The target is an integron gene cassette protein from Stenotrophomonas.

Target sequence: MSAIDEKNLVLACLWRLLESEPASEEQVSGWYQRAQFIKNVIRSSSYEIGVPHVIWHYLDDADIRIRDPRYAEAQVLAVRRSIDEWA

Starting minibinder sequence: SRPRPSRRLRRRRRRRLRRLQLELLRIFLPQLVRRLAAVGGDAAARARVIAETLDEYPALPARLIAAVEALP

Modelled complex:
């Protein structure tokens, strides 16, 4: 797979996570399982060093976002901006 | 001190889940590579193949849950 293919895979995974944010505490564990798949993709790819730090925080912070809507709004906006710049 | 049975069970299930997710990725990536090779160098076609292959794997959570529940 080319670096562009790997980047497009990560982007496709991230958009799917953004479209399916957990709505309750009960959904956080399932969300983290889907996020773990993306982490595994990033670890197996040659462009790992190019992944913005805000993406890594996003993948780890779902429990915080469910409890703090202001934090969630700010983080999701930062992730969307980062994806646009990274793409 | 010994962990509570529910905590020990959760740790065991987490380890199994991680291993299973790695095995599913090992199945997914080779399939994706084969499909990418079949469409060649057209960037739009390659992006579509990536998205379609991911959409075929929305059953990963369901297959993963079923596999964990089938373990003794």
């Amino acid at each position: 797979m080319s670096a562009i293919d790997e980047k497009n895979l990560v982007l496709a995974c991230l958009w799917r996570l953004l479209e399916s944010e957990p709505a309750s505490e009960e959904q956080v564990s399932g969300w983290y399982q889907r996020a773990q798949f993306i982490k595994n993709v990033i670890r197996s790819s040659s462009y790992e060093i190019g992944v913005p730090h805000v993406i890594w925080h996003y993948l780890d912070d779902a429990d915080i976002r469910i409890r703090d809507p202001r934090y969630a709004e700010a983080q999701v906006l930062a992730v969307r901006r980062s994806i646009d710049e990274w793409a | 001190s010994r962990p509570r049975p529910s905590r020990r069970l959760r740790r065991r299930r987490r380890r199994r889940l991680r291993r299973l997710q790695l095995e599913l990725l090992r199945i997914f990536l080779p399939q994706l590579v084969r499909r990418l090779a079949a469409v060649g160098g057209d960037a739009a076609a390659r992006a579509r193949v990536i998205a379609e292959t991911l959409d075929e794997y929305p059953a990963l959570p369901a297959r993963l849950i079923a596999a964990v529940e089938a373990l003794p």

All structures and binding changes described here are computed predictions rather than measurements.

## Mutant 1: Q21H/L25F/I50Y/D55V

For the Q21H/L25F/I50Y/D55V variant, predicted affinity falls far below that of the starting design, which remains the running best. Before the change, binder Q21 hydrogen-bonds to the backbone of target Q33, and binder D55 forms a salt bridge with target R16. Binder L25 rests against target F37, N40 and V41, and binder I50 against target D5, N8 and L9. The mutant cannot be placed reliably on the target. Valine cannot keep the salt bridge, and the larger rings may crowd the interface, but these effects cannot be separated.

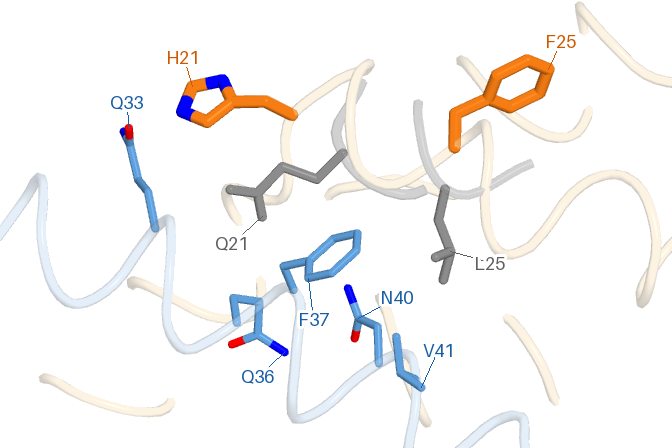
Q21H and L25F near target Q33, Q36, F37, N40 and V41, with old side chains in gray, new ones in orange and target residues in blue. These views use one predicted model apiece and draw its polar contacts as dashes; a bond that most other predictions lack is treated as absent in the text.

## Mutant 2: F28K

F28K in the binder, compared with the running best, produces much looser predicted binding. F28, on the binder's first helix, lies against target L9 and F37. With lysine, no dependable binding mode emerges, probably because a flexible, charged side chain is a poor partner for this nonpolar patch.

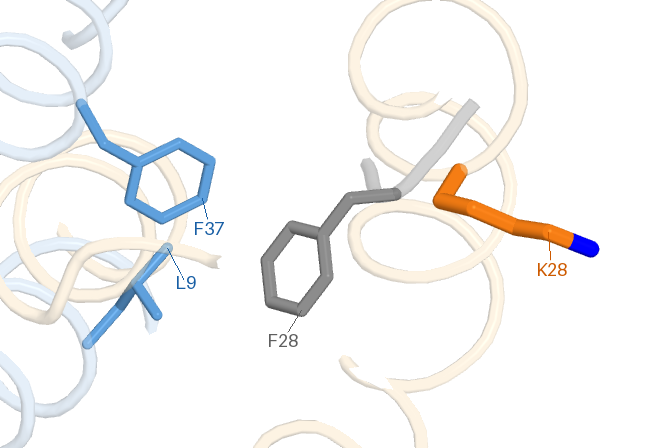
F28K overlaid on the earlier pose, beside target L9 and F37.

## Mutant 3: L36Y/A51Q/D55W

As a variant of the running best, L36Y/A51Q/D55W is predicted to be a far weaker binder. Binder L36 contacts target M1 and D5, while the binder's second helix holds target R16 through the A51 backbone and the D55 carboxylate. The mutant's placement is uncertain. Trading that carboxylate for a bulky tryptophan is one plausible cost.

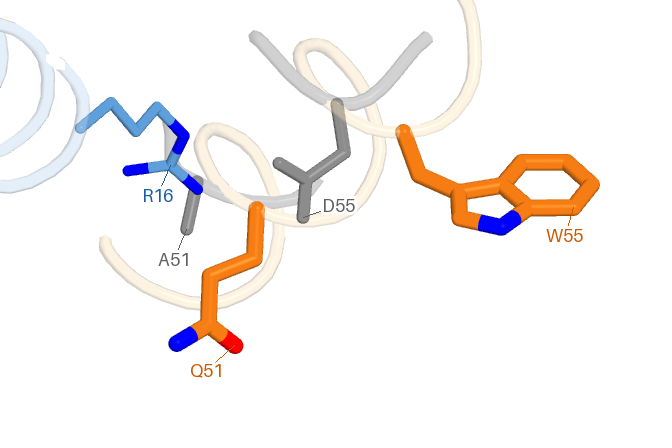
D55W and A51Q overlaid on the earlier pose, beside target R16.

## Mutant 4: L17Y/L29I/I50R/L54Y

For L17Y/L29I/I50R/L54Y, computed affinity declines sharply. In the running best, binder L17 meets target Q33, and binder L29 only grazes target M1 and L9. Binder I50 and L54 both lean on target L9, with L54 also covering target A12, C13 and R16. Added charge and bulk may spoil this fit, although the mutant yields no trustworthy complex to inspect.

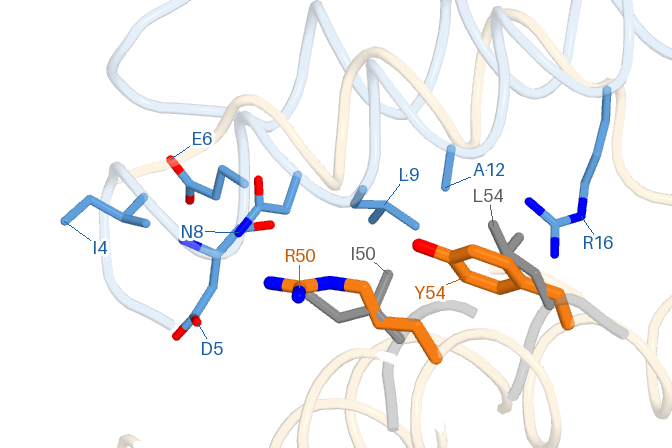
L54Y and I50R overlaid on the earlier pose, near target D5, N8, L9, A12 and R16.

## Mutant 5: L9R/L29A/A51E

L9R/L29A/A51E in the binder produces far looser modelled binding than the running best. Binder L9 has no lasting target contact, L29 has only marginal ones, and the A51 backbone hydrogen-bonds to target R16. These contacts do not explain so large a loss, and the mutant's own position is unresolved.

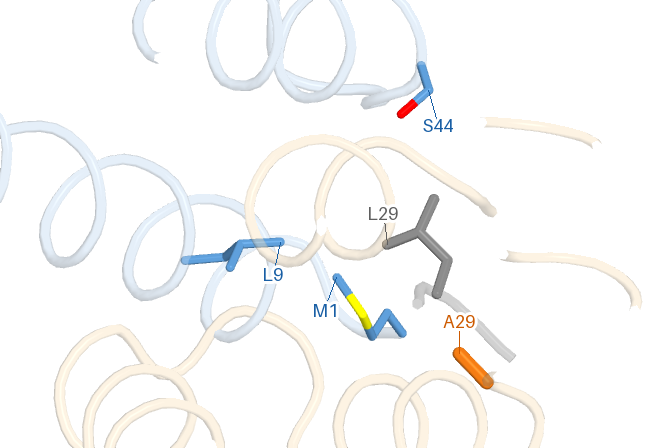
L29A overlaid on the earlier pose, near target M1, L9 and S44.

## Mutant 6: F28N

As a variant of the running best, F28N is expected to bind much more weakly. The ring that meets target L9 and F37 is gone, and no convincing complex forms in the model. Since neutral asparagine fares poorly, as lysine does, the likely common cause is the loss of a large hydrophobic surface.

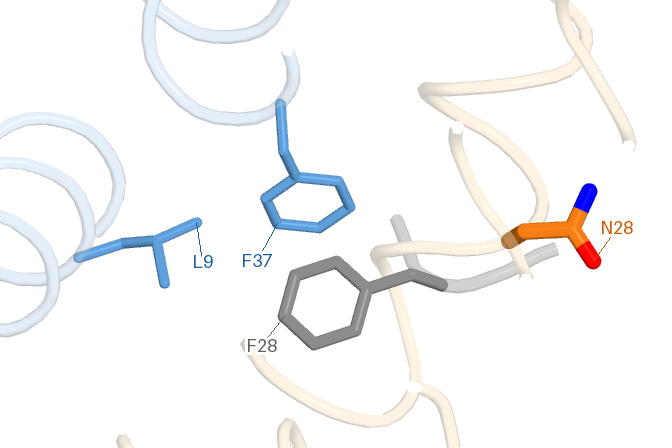
F28N beside target L9 and F37.

## Mutant 7: L22E/L25Q/L32F/R46I

For L22E/L25Q/L32F/R46I, predicted affinity drops steeply. Binder L22 and L25 originally share target N40, binder L32 touches target M1, and binder R46 pairs with target D5. The substitutions make two nonpolar positions polar, enlarge another and remove the charge needed for a salt bridge. Any of these could contribute, and the new contacts cannot be assigned reliably.

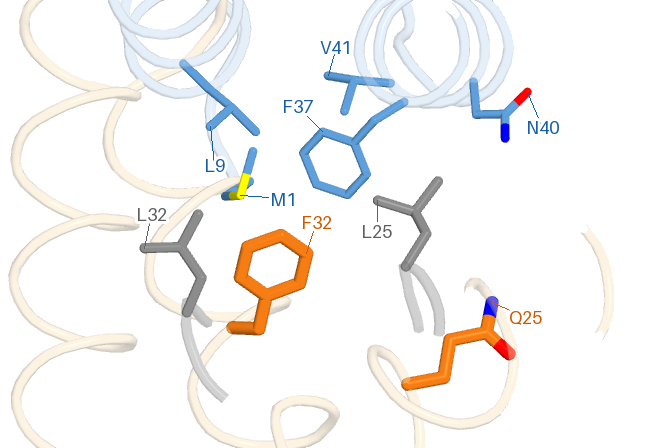
L25Q and L32F overlaid on the earlier pose, near target M1, L9, F37, N40 and V41.

## Mutant 8: A51S

A51S in the binder produces predicted binding roughly equivalent to the running best. Serine keeps the backbone hydrogen bond to target R16 and adds one through its hydroxyl. Such a bond may do little more than replace one to water. The starting design is kept.

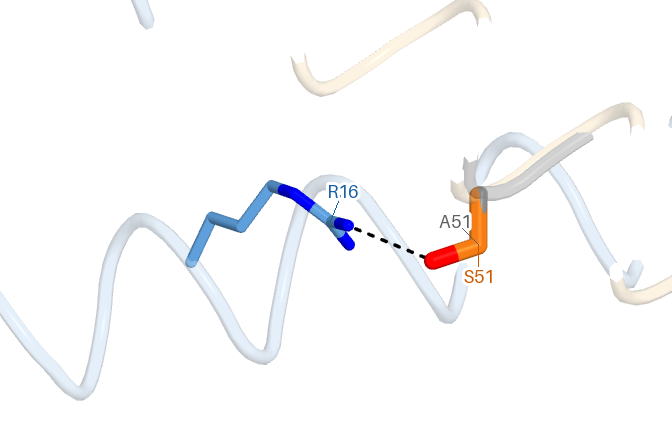
A51S beside target R16.

## Mutant 9: L25V/L29K/A51E

L25V/L29K/A51E is predicted to be a stronger binder and becomes the running best. Binder V25 preserves leucine's contacts with target F37, N40 and V41. Where L29 hardly reached the target, K29 forms a salt bridge with target E6, lies against V41, and hydrogen-bonds to S44 and the V41 backbone. Binder E51 adds a salt bridge to its backbone bond with target R16, while binder I50 loses contact with target D5. The new charge pairs plausibly account for the gain. A51E also appears in mutant 5, so a poor combination need not condemn each of its members.

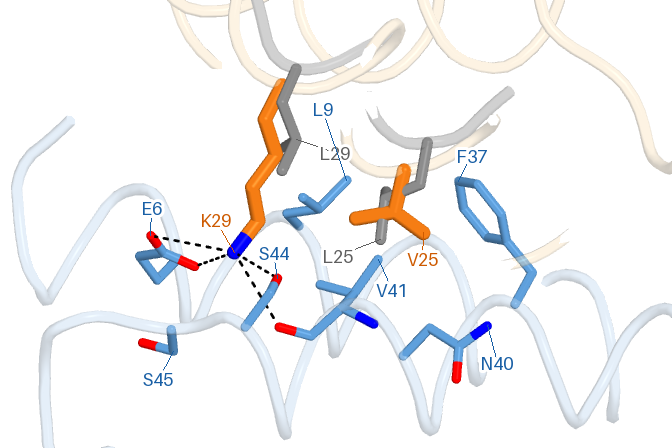
L25V and L29K near target E6, F37, N40, V41 and S44.

## Mutant 10: E51A

For the E51A variant, computed affinity declines. Alanine only brushes target R16, losing both the salt bridge and the backbone hydrogen bond. Elsewhere, binder V25 and L32 release target V41 and L9, respectively, though binder I50 regains target D5. This reversal isolates E51 as a contributor, probably through its pairing with the arginine, and E51 stays.

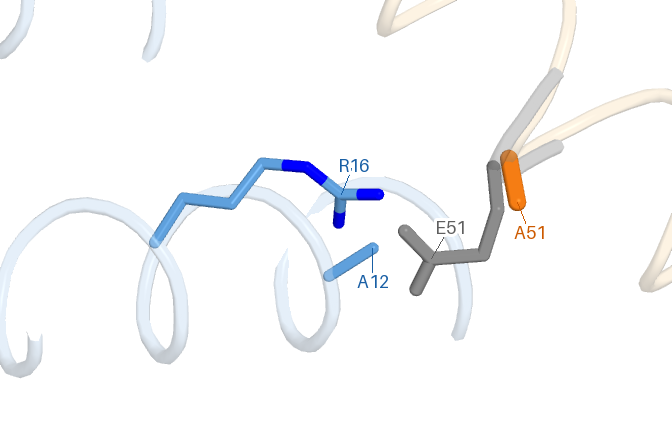
E51A beside target A12 and R16.

## Mutant 11: L32I/I50S/E51D

L32I/I50S/E51D, compared with the running best, produces much looser predicted binding. Binder L32 sits against target M1 and L9, and binder I50 against target N8 and L9. The mutant has no well-defined pose, but serine offers less nonpolar surface, isoleucine branches differently from leucine, and the shorter aspartate may reach target R16 less easily.

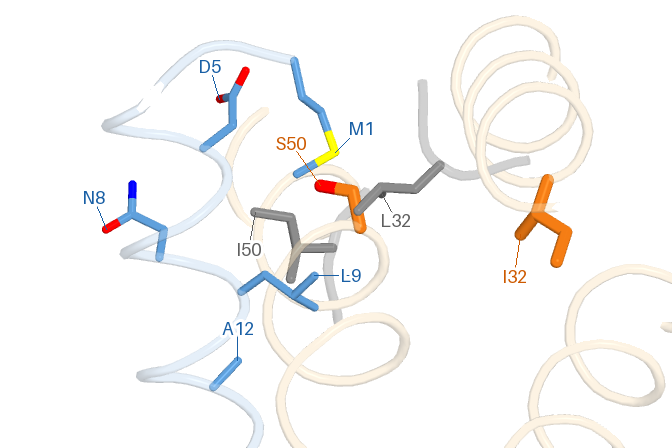
I50S and L32I overlaid on the earlier pose, near target M1, N8 and L9.

## Mutant 12: L32Y/E51M/L54E

As a variant of the running best, L32Y/E51M/L54E is a far weaker binder in the model. Methionine cannot form the salt bridge with target R16, and tyrosine adds bulk beside target M1 and L9. L54E puts a charge where leucine covers target L9, A12 and C13, and stripping water from it would probably be costly. With no reliable complex, the blame cannot be divided.

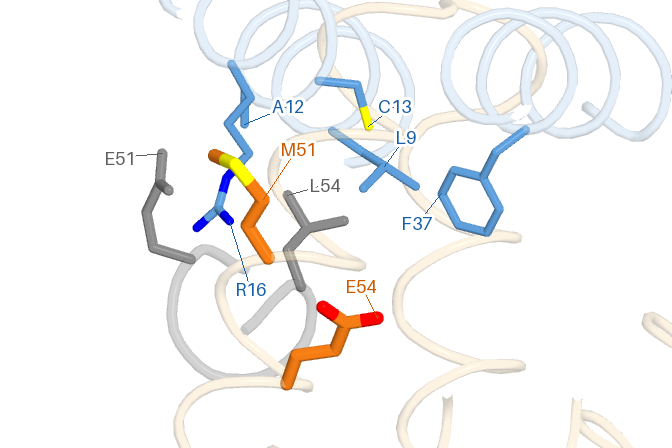
L54E and E51M overlaid on the earlier pose, near target L9, A12, C13 and R16.

## Mutant 13: V25A/R46V/I50L

For V25A/R46V/I50L, expected affinity falls greatly. Alanine offers less surface to target F37, N40 and V41, R46V removes the salt bridge with target D5, and I50L reshapes the side chain facing target N8 and L9. These changes may add up, though the mutant's orientation is too uncertain to tell.

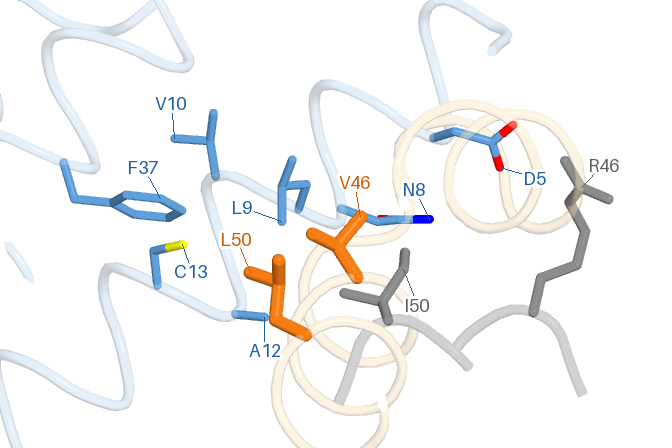
I50L and R46V overlaid on the earlier pose, near target D5, N8, L9 and A12.

## Mutant 14: P61S

P61S in the binder produces about the same predicted binding as the running best. Neither proline nor serine makes a persistent target contact here, and the loss of a hydrogen bond from binder Q21 to target Q33 has no evident cost. The substitution is not carried forward.

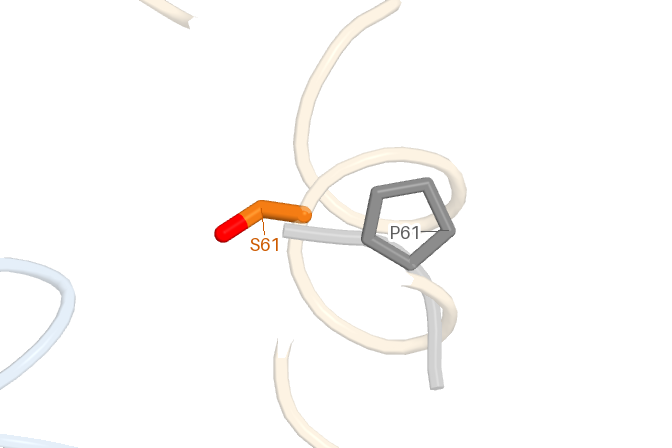
P61S, with no target residue near enough to be drawn.

## Mutant 15: V25T/K29L/P58G/I65Q

V25T/K29L/P58G/I65Q is predicted to be a much stronger binder and becomes the running best. The binder shifts on the target. Its restored L29 exchanges lysine's polar bonds for nonpolar contacts with target M1, L9, F37 and V41, while T25 keeps only target V41. Binder G58 skims target Q33, and binder Q65 has no steady partner.

Elsewhere, binder L32, A47 and I50 gain contacts with target F37, R16 and A12, respectively. Binder Q21 lets go of target Q33 and Q36, and binder F28 of target L9. Replacing rigid proline with glycine may help the second helix settle differently, but no single substitution can be credited.

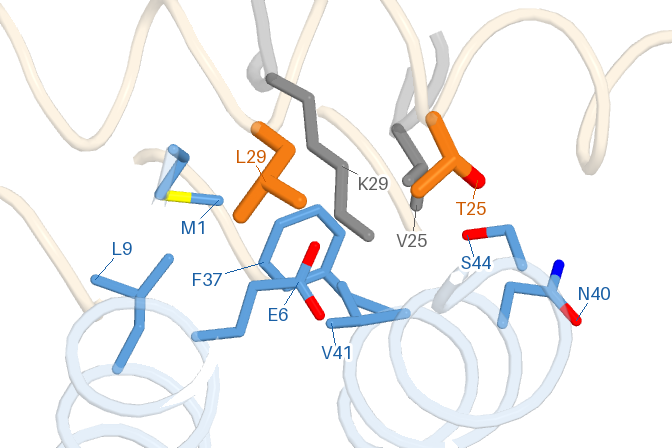
K29L and V25T near target M1, E6, L9, F37 and V41.

## Mutant 16: P61S

For P61S on this new background, predicted affinity improves, and the substitution is kept. Whereas proline has no stable contact, serine rests against target Q33 and hydrogen-bonds to it. Binder Q21 regains target Q36 and adds a backbone hydrogen bond with target N40, and binder T25 picks up target F37. Binder L29 and T53 lose target L9 and F37, respectively. The same substitution is neutral in mutant 14, which suggests that the shifted pose brings a partner within serine's reach.

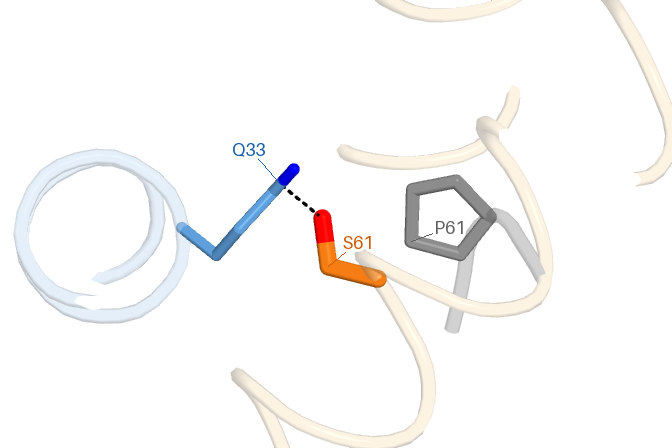
P61S beside target Q33.

## The final design

Mutant 16 is the best design overall, with far stronger predicted binding than the start and a confidently modelled interface. Its net substitutions are L25T/A51E/P58G/P61S/I65Q.

Final sequence: SRPRPSRRLRRRRRRRLRRLQLELTRIFLPQLVRRLAAVGGDAAARARVIEETLDEYGALSARLQAAVEALP

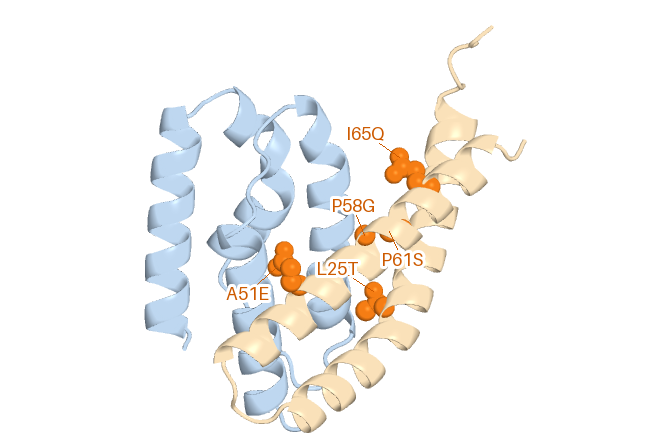
The final complex, with the target in pale blue, the binder in pale orange and side chains that differ from the start as orange spheres.

## What the target wants

The predictions favor hydrophobic cover for target F37 and the nearby L9, A12, C13 and V41. In the final model, binder F28, L29, L32, L54 and Y57 gather around target F37, while binder I50 covers target A12 and C13. The evidence is clearest for a large nonpolar side chain at binder position 28. Position 25 accommodates leucine, valine or threonine, and the final T25 also hydrogen-bonds to target N40. Position 29 accommodates lysine or leucine, with leucine in the best design.

Around this core, the predictions favor acids facing the target's arginines: binder E51 pairs with target R16 and R34, and binder D55 with R34. Neutral polar side chains suit target Q33, which hydrogen-bonds to binder S61 and Q65. Among these, only E51 and S61 have individually demonstrated gains in the model, and S61 only in the shifted pose.

The clearest thing to avoid is a polar or charged replacement for binder F28, followed by removal of the E51 carboxylate. Polar, charged or aromatic replacements at binder positions 50 and 54, and nonpolar ones at 55, also accompany large predicted losses, although always alongside other substitutions.